# Reshaping a minibinder against a DinB family protein

The target is a DinB family protein from Paenibacillaceae, possibly a single domain of it: MEKKNFQPQAINSEILLRHWLGAIKYRFMTAISETERNFAAFDAGYGVRTPIEIVCHISQLLQNCYSTISGSPHVRLESKGWYEEAARLFDKIEQLDQVILQCLPDQSVIETLVQGPLTDVTSHLGQLTMLRRLAGTPVSHINYSQAMI

The starting design is a 73-residue minibinder: MRRLSYQEALDLAERAFEEGDYEALRAALPFLMSRKPQDPQRFGELLGKAVAKGVRLDPVTEGAEERLEEFEQ

Computed backbone of the complex, before any changes:
């Protein structure tokens, strides 16, 4: 079994998770910027969630991560208006970032959060970006690897 | 909107939040959200603080533009 001693400057799971949350925040900001309020209710049909429903769902996923790490009980978030939903998502990212700083969980918990809710969040951000295109207001081209997070 | 830049609008929104002028804050949100973000960290932080404090952020449609113009004075 190899010990953790080969790379003194190696990035650890806390650093990677916090950077990922920053990337989520950046992608969310781009997905909702340059929009009018009526984007919130855009109906693509086919049972697809509206943008505001997607934002609320992402907030719920982030809340679930927070509850898992902090040990707090499950909370079902109630629906809000568009600007409040957007603001809540930013707040949930910050809350999760802070709880990671305070009590990084065991590796098995981290793996569960990564393969489940955090990956789901990223997938839903892609759905939100697709809805921008379908609504006729596509997100401008962005090189996310070059973003300053 | 007259000559209000994105950064000036964000400065005014932050001031409105700190002073408890939540109608002015709500009036600024459509402007900031309809523009390309020039300072996403500050904007996200402002929104997070407002939600943490329980501030209602969805503007009353009627009067939003008038309130923003007033704030721009």
């Amino acid at each position: 079994m190899e010990k953790k001693n080969f790379q003194p400057q190696a990035i650890n799971s806390e650093i990677l998770l916090r950077h990922w949350l920053g990337a989520i925040k950046y992608r969310f900001m781009t997905a909702i910027s340059e929009t009018e309020r009526n984007f919130a209710a855009f109906d693509a049909g086919y049972g697809v969630r509206t943008p505001i429903e997607i934002v609320c769902h992402i907030s719920q996923l982030l809340q679930n991560c927070y509850s898992t790490i902090s040990g707090s009980p499950h909370v079902r978030l109630e629906s809000k208006g568009w600007y409040e939903e957007a603001a809540r998502l930013f707040d949930k990212i910050e809350q999760l970032d802070q709880v990671i700083l305070q009590c990084l969980p065991d590796q098995s918990v981290i793996e569960t959060l990564v393969q489940g809710p955090l990956t789901d969040v990223t997938s839903h951000l892609g759905q939100l970006t697709m809805l921008r295109r379908l609504a006729g207001t596509p997100v401008s081209h962005i090189n996310y690897s070059q973003a300053m997070i | 909107m007259r000559r209000l830049s994105y950064q000036e609008a964000l400065d005014l929104a932050e001031r409105a939040f700190e002073e408890g002028d939540y109608e002015a804050l709500r009036a600024a949100l459509p402007f900031l959200m309809s523009r390309k973000p020039q300072d996403p960290q500050r904007f996200g932080e402002l929104l997070g603080k407002a939600v943490a404090k329980g501030v209602r952020l969805d503007p009353v449609t009627e009067g939003a533009e008038e309130r923003l113009e007033e704030f721009e004075q």

The site spans the target's stretch from Lys25 to Arg37, its helix from Trp82 to Asp91, and a loop bearing Met148 and Ile149. The binder meets it mainly through helices 2 and 3 and the loops that follow them. All structures and effects on binding here are computed, not measured. Every change is in the binder, and the starting design is the first lead.

## The periphery and helix 3

What does E69R do, reversing the charge of a helix 4 glutamate with no steady target contact? Predicted binding is much weaker, and no reliable complex emerges. The contacts do not explain why.

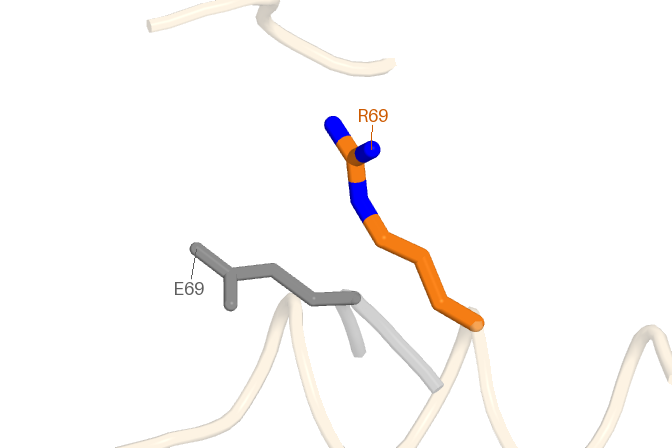
E69R overlaid on the earlier pose, with the old side chain gray and the new one orange; target residues, blue in these close-ups, are too distant to appear. Only one of the repeated predictions is pictured each time, with dashes for its possible hydrogen bonds; the text goes by what most predictions agree on, which may be fewer bonds.

What about K36S, Q41K and G44A together? Loop residue Lys36 rests on the target's Glu34, while in helix 3, Gln41 grazes the target's Ile149 and Gly44 its Met29 and Phe90. Predicted binding is stronger, and this mutant becomes the current lead. Ser36 keeps its contact, Lys41 brushes the target's Met148 and Ile149, and Ala44 settles against Phe90. Alanine may fill a small gap and steady the helix, though the three changes cannot be separated.

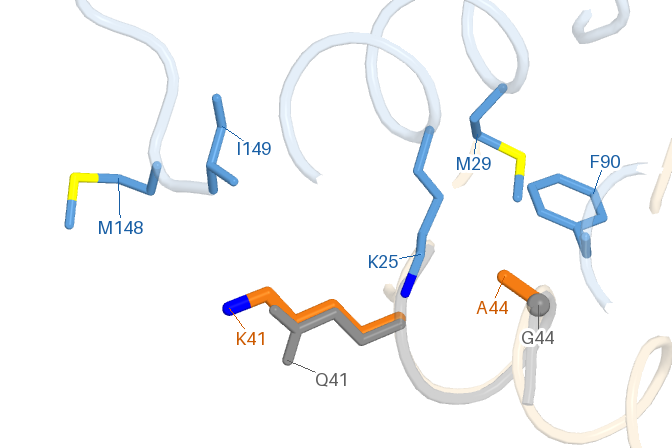
G44A and Q41K beside the target's Lys25, Met29, Phe90, Met148 and Ile149.

## Around the target's Tyr83

How do L29Q, M33F and D58K fare? Leu29 and Met33 of helix 2 and Asp58 in a loop all touch the target's Tyr83. Met33 also meets the target's Ile32, while Asp58 pairs with its Arg37 and hydrogen-bonds to its backbone at Trp82 through Glu84. The mutant is predicted to bind far more weakly and has no dependable pose. Lysine cannot accept those hydrogen bonds, which is one possible cause.

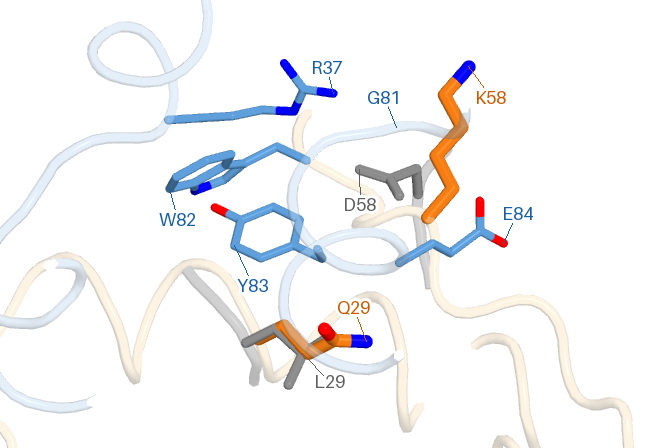
D58K and L29Q overlaid on the earlier pose, near the target's Arg37 and Gly81 through Glu84.

Does it go differently with L29I, M33D and D58F, at the same three positions around the target's Tyr83? Predicted binding is again much weaker, with no trustworthy complex. Aspartate brings charge into a hydrophobic contact and phenylalanine gives up side-chain hydrogen bonds, so either could be costly.

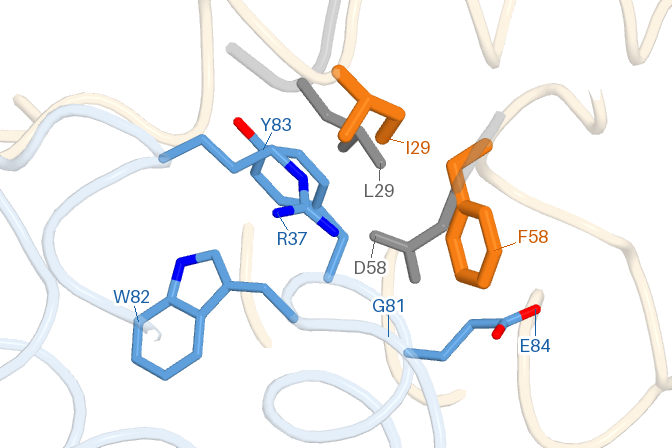
D58F and L29I overlaid on the earlier pose, near the target's Arg37 and Gly81 through Glu84.

What follows from P37V, A44G and L57E? Loop residue Pro37 lies on the target's Met29 and Ser33, and Ala44 on its Phe90. Leu57, also in a loop, rests against the target's Tyr83 and Glu84, with a backbone hydrogen bond to the latter. The combination is predicted to weaken binding sharply, leaving the pose uncertain. Among several suspects, Glu57 would put one negative charge beside another.

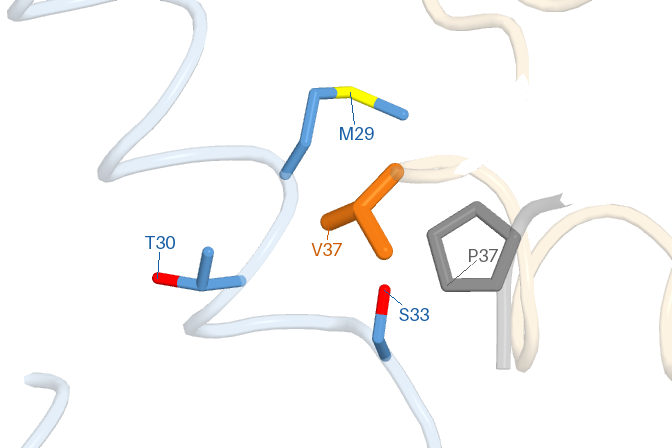
P37V beside the target's Met29, Thr30 and Ser33.

And P30N, P40A and A44R, where Pro30 touches the target's Tyr83, Pro40 its Met29 and Ala44 its Phe90? Predicted binding is far weaker, and the binder finds no convincing placement. Losing two rigid prolines may matter, as may crowding by arginine.

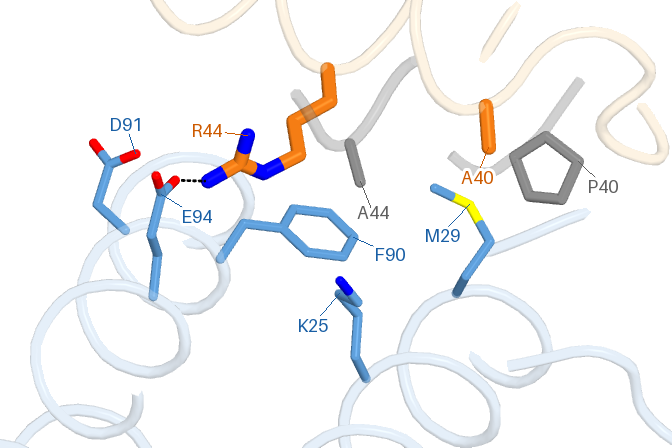
A44R and P40A near the target's Lys25, Met29, Phe90, Asp91 and Glu94.

What happens with P30R alone, replacing the helix 2 proline that lies against the target's Tyr83? This one change is predicted to weaken binding greatly, and no reliable pose remains. Proline's compact, nonpolar ring probably suits the aromatic face better than a flexible polar side chain does.

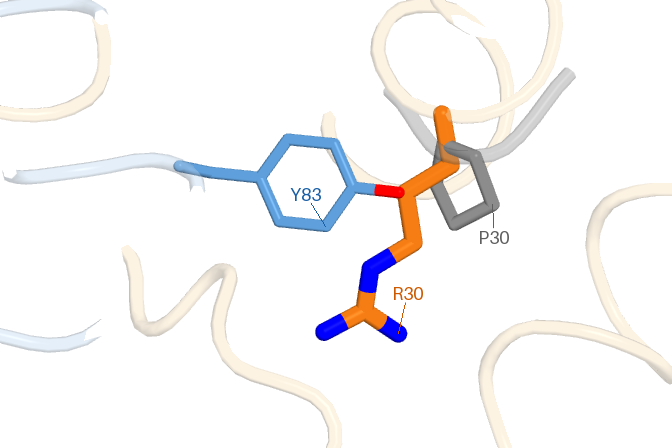
P30R beside the target's Tyr83.

Does A28L matter, given that Ala28 in helix 2 has no lasting target contact? Predicted binding is stronger, so the mutant takes over as the current lead. Leu28 makes no steady contact either. It might improve the binder's internal packing, but the interface offers no explanation.

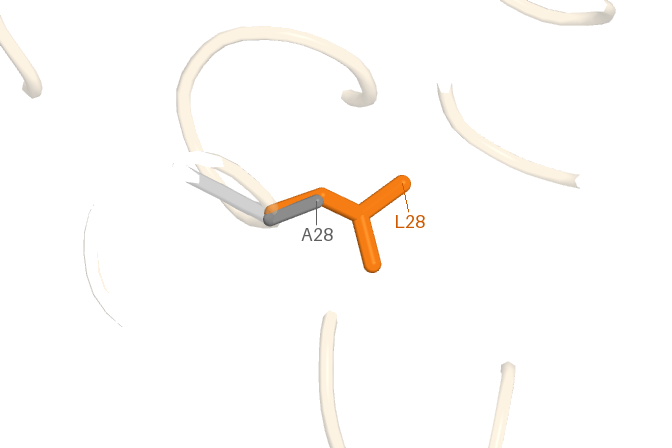
A28L, with no target residue near enough to draw.

What of L29I on its own, swapping the leucine against the target's Tyr83 for its isomer? Predicted binding is much stronger, and the change joins the current lead. Ile29 still meets Tyr83; elsewhere, Lys41 now rests on the target's Ile149 and Pro40 leaves its Met29. The different branching may seat the binder better. In hindsight, the earlier triple containing L29I probably suffered from M33D, D58F or both, although it also lacked Leu28.

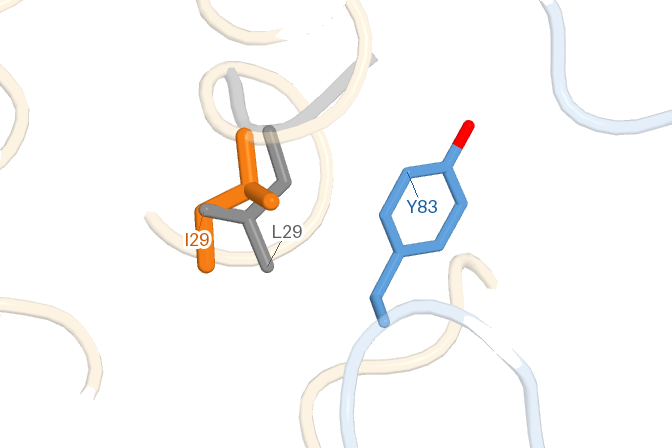
L29I beside the target's Tyr83.

## The target's Glu34 loop and neighboring helices

How do M33L, K41R and L68Y play out? Met33 contacts the target's Ile32 and Tyr83 and forms backbone hydrogen bonds with its Glu34 and Thr35. Lys41 hydrogen-bonds to the backbone of the target's Ile149, and Leu68 in helix 4 skims its Arg37. Predicted binding is about the same, so the current lead stays. Leu33 and Arg41 reproduce the old contacts, probably because their chemistry is similar, while Tyr68 makes no steady contact.

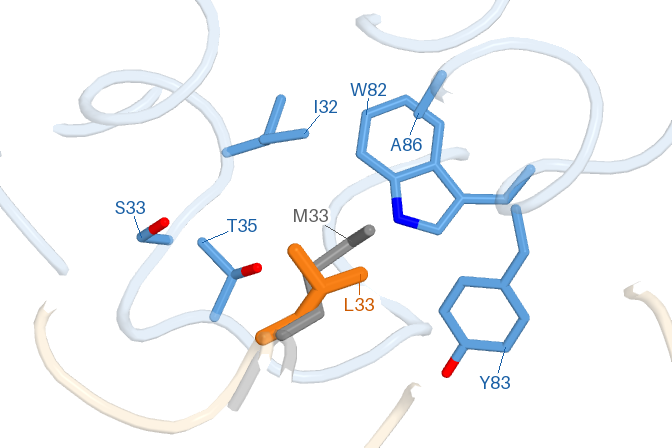
M33L among the target's Ile32, Ser33, Thr35, Trp82, Tyr83 and Ala86.

What comes of S34D, A44G and R56P? Ser34 of helix 2 brushes the target's Glu34 through Glu36, Ala44 now contacts its Lys25 and Phe90, and loop residue Arg56 forms a salt bridge with its Glu84. Together they are predicted to weaken binding substantially. The salt bridge disappears, Gly44 scarcely reaches the target, and Asp34 sits by an acidic loop. Ile29 also loses the target's Tyr83, and backbone bonds to its Glu34 loop thin out. The damage may well be shared.

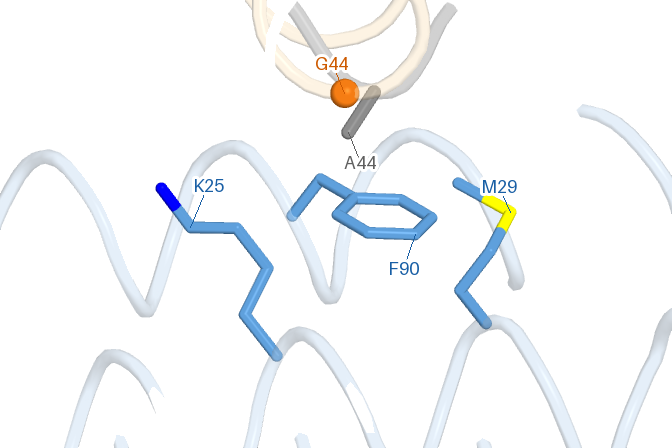
A44G beside the target's Lys25, Met29 and Phe90.

What does M33R do to the residue nestled against the target's Ile32 and Tyr83? Predicted binding is far weaker. The binder adopts a different pose, with Arg33 forming a salt bridge to the target's Asp91. The original hydrophobic niche probably accommodates methionine or leucine but not a charge.

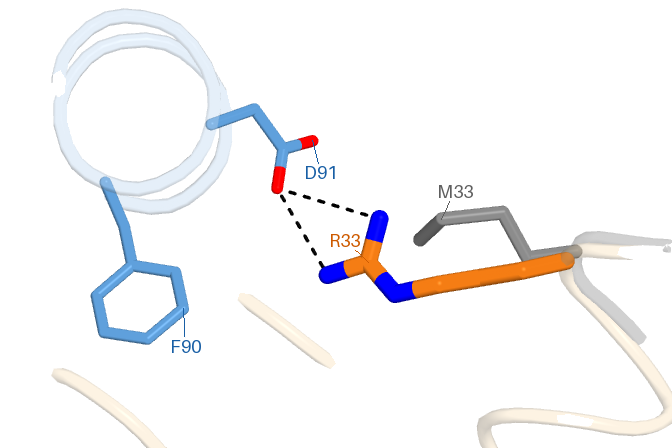
M33R with the two binders superimposed, near the target's Phe90 and Asp91.

What about F43Y, adding a hydroxyl to the helix 3 ring that lies on the target's Met29? It is predicted to weaken binding greatly. Tyr43 keeps that contact and Met33 even gains one with the target's Trp82, so the contacts leave the loss unexplained. The hydroxyl may be buried without a partner.

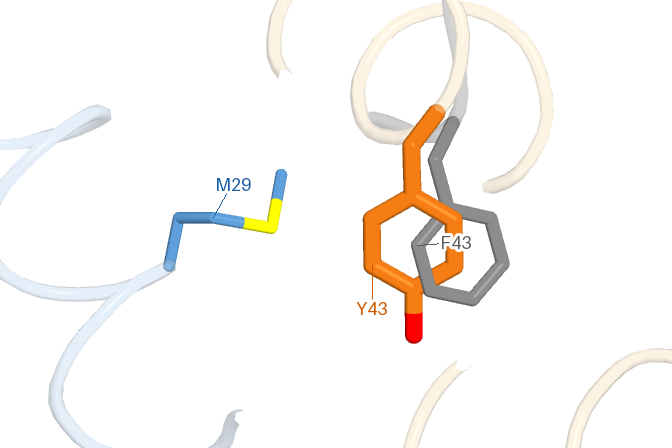
F43Y beside the target's Met29.

How does S36P affect the loop serine resting on the target's Glu34? Predicted binding is essentially unchanged, and the current lead is kept. Pro36 makes the same contact, suggesting that the serine hydroxyl is dispensable.

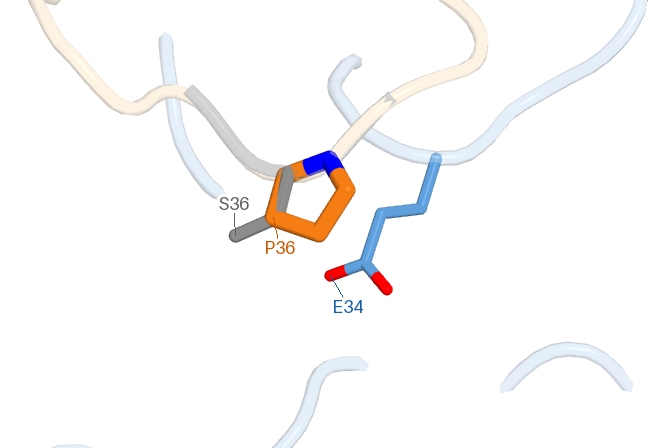
S36P beside the target's Glu34.

## The binder's two contact loops

What results from S34R, P37Y and P59F? Ser34 lightly touches the target's Glu34 through Glu36, Pro37 sits on its Met29 and Ser33, and Pro59 grazes its Tyr83. The mutant's predicted binding is much weaker, without a credible pose. All three replacements are bulkier and two remove loop prolines, so crowding or altered loop shape is plausible.

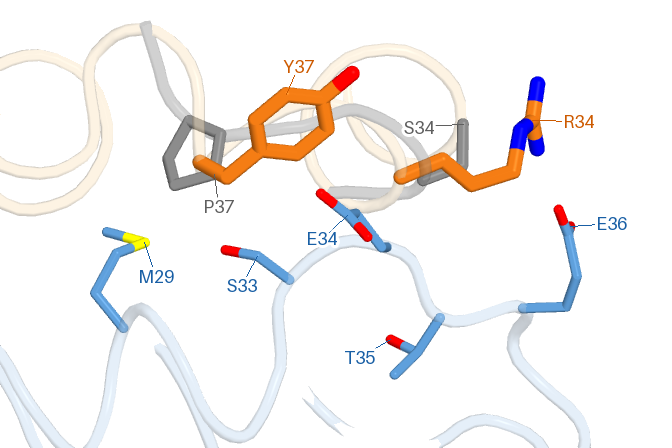
P37Y and S34R overlaid on the earlier pose, near the target's Met29 and Ser33 through Glu36.

And S36D, V51L and D58E? Ser36 touches the target's Glu34, Val51 in helix 3 meets its Ala87, Arg88 and Asp91, and Asp58 hydrogen-bonds to its backbone at Trp82 and Tyr83. These changes are predicted to weaken binding severely. Asp36 faces the like-charged Glu34, and Leu51 loses Asp91. Glu58 keeps the hydrogen bonds and pairs with the target's Arg37, but no longer packs against Tyr83. Repulsion and poorer fit may outweigh that salt bridge.

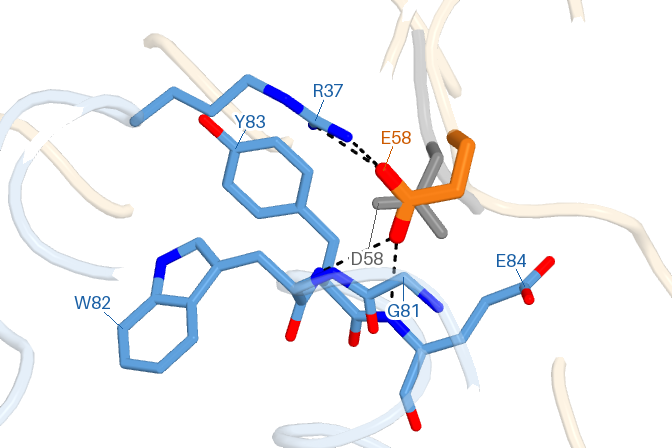
D58E beside the target's Arg37 and Gly81 through Glu84.

What do A52N, R56K and L57K bring? Ala52 of helix 3 just reaches the target's Asp91, Arg56 pairs with its Glu84, and Leu57 lies on its Tyr83 and Glu84. Predicted binding is far weaker, and the complex cannot be placed with confidence. Lysine preserves the charge at 56, so losing the hydrophobic Leu57 is a likelier cause, though it is not isolated.

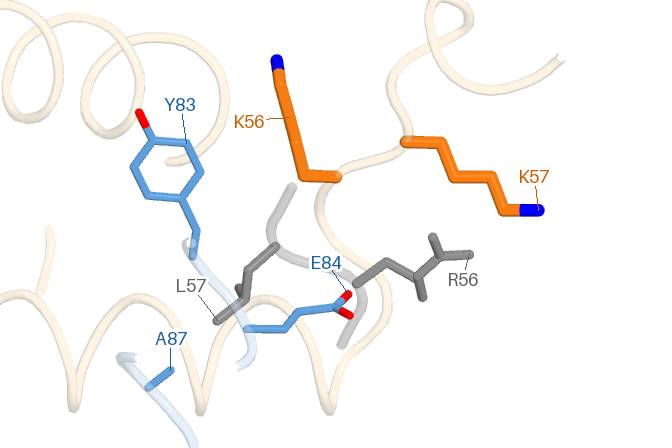
L57K and R56K overlaid on the earlier pose, near the target's Tyr83, Glu84 and Ala87.

## The whole interface

The best design carries A28L, L29I, K36S, Q41K and G44A: MRRLSYQEALDLAERAFEEGDYEALRALIPFLMSRSPQDPKRFAELLGKAVAKGVRLDPVTEGAEERLEEFEQ

Its interface is modelled with confidence, and its predicted binding is much stronger than the starting design's.

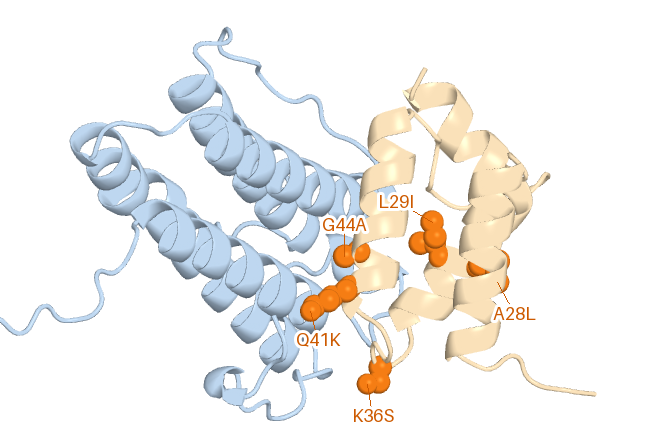
The final complex, with the target pale blue, the binder pale orange and the changed side chains as orange spheres.

The predictions favor a snug nonpolar cluster around the target's Tyr83: isoleucine at binder position 29, proline at 30, methionine or leucine at 33, and probably leucine at 57. Pro37 and Phe43 cover the target's Met29, while Ala44, Leu47 and Val51 line its surface around Ala87 and Phe90. Away from the contacts, the models prefer leucine to alanine at 28 and glutamate to arginine at 69.

Polar contacts complete the modelled interface. The binder's backbone at 33 and 35 bonds to the target's Glu34 loop, Asp58 to the target's backbone at Trp82 and Tyr83, and lysine or arginine at 41 to that of its Ile149. Arg56 pairs with the target's Glu84, and Glu65 with its Arg37. Position 36 accepts serine or proline.

The predictions argue most clearly against arginine at 30 or 33 and tyrosine at 43. Combined changes also suggest avoiding acids beside the target's Glu34, charges at 57, bulk at 37 or 44, and replacement of Asp58.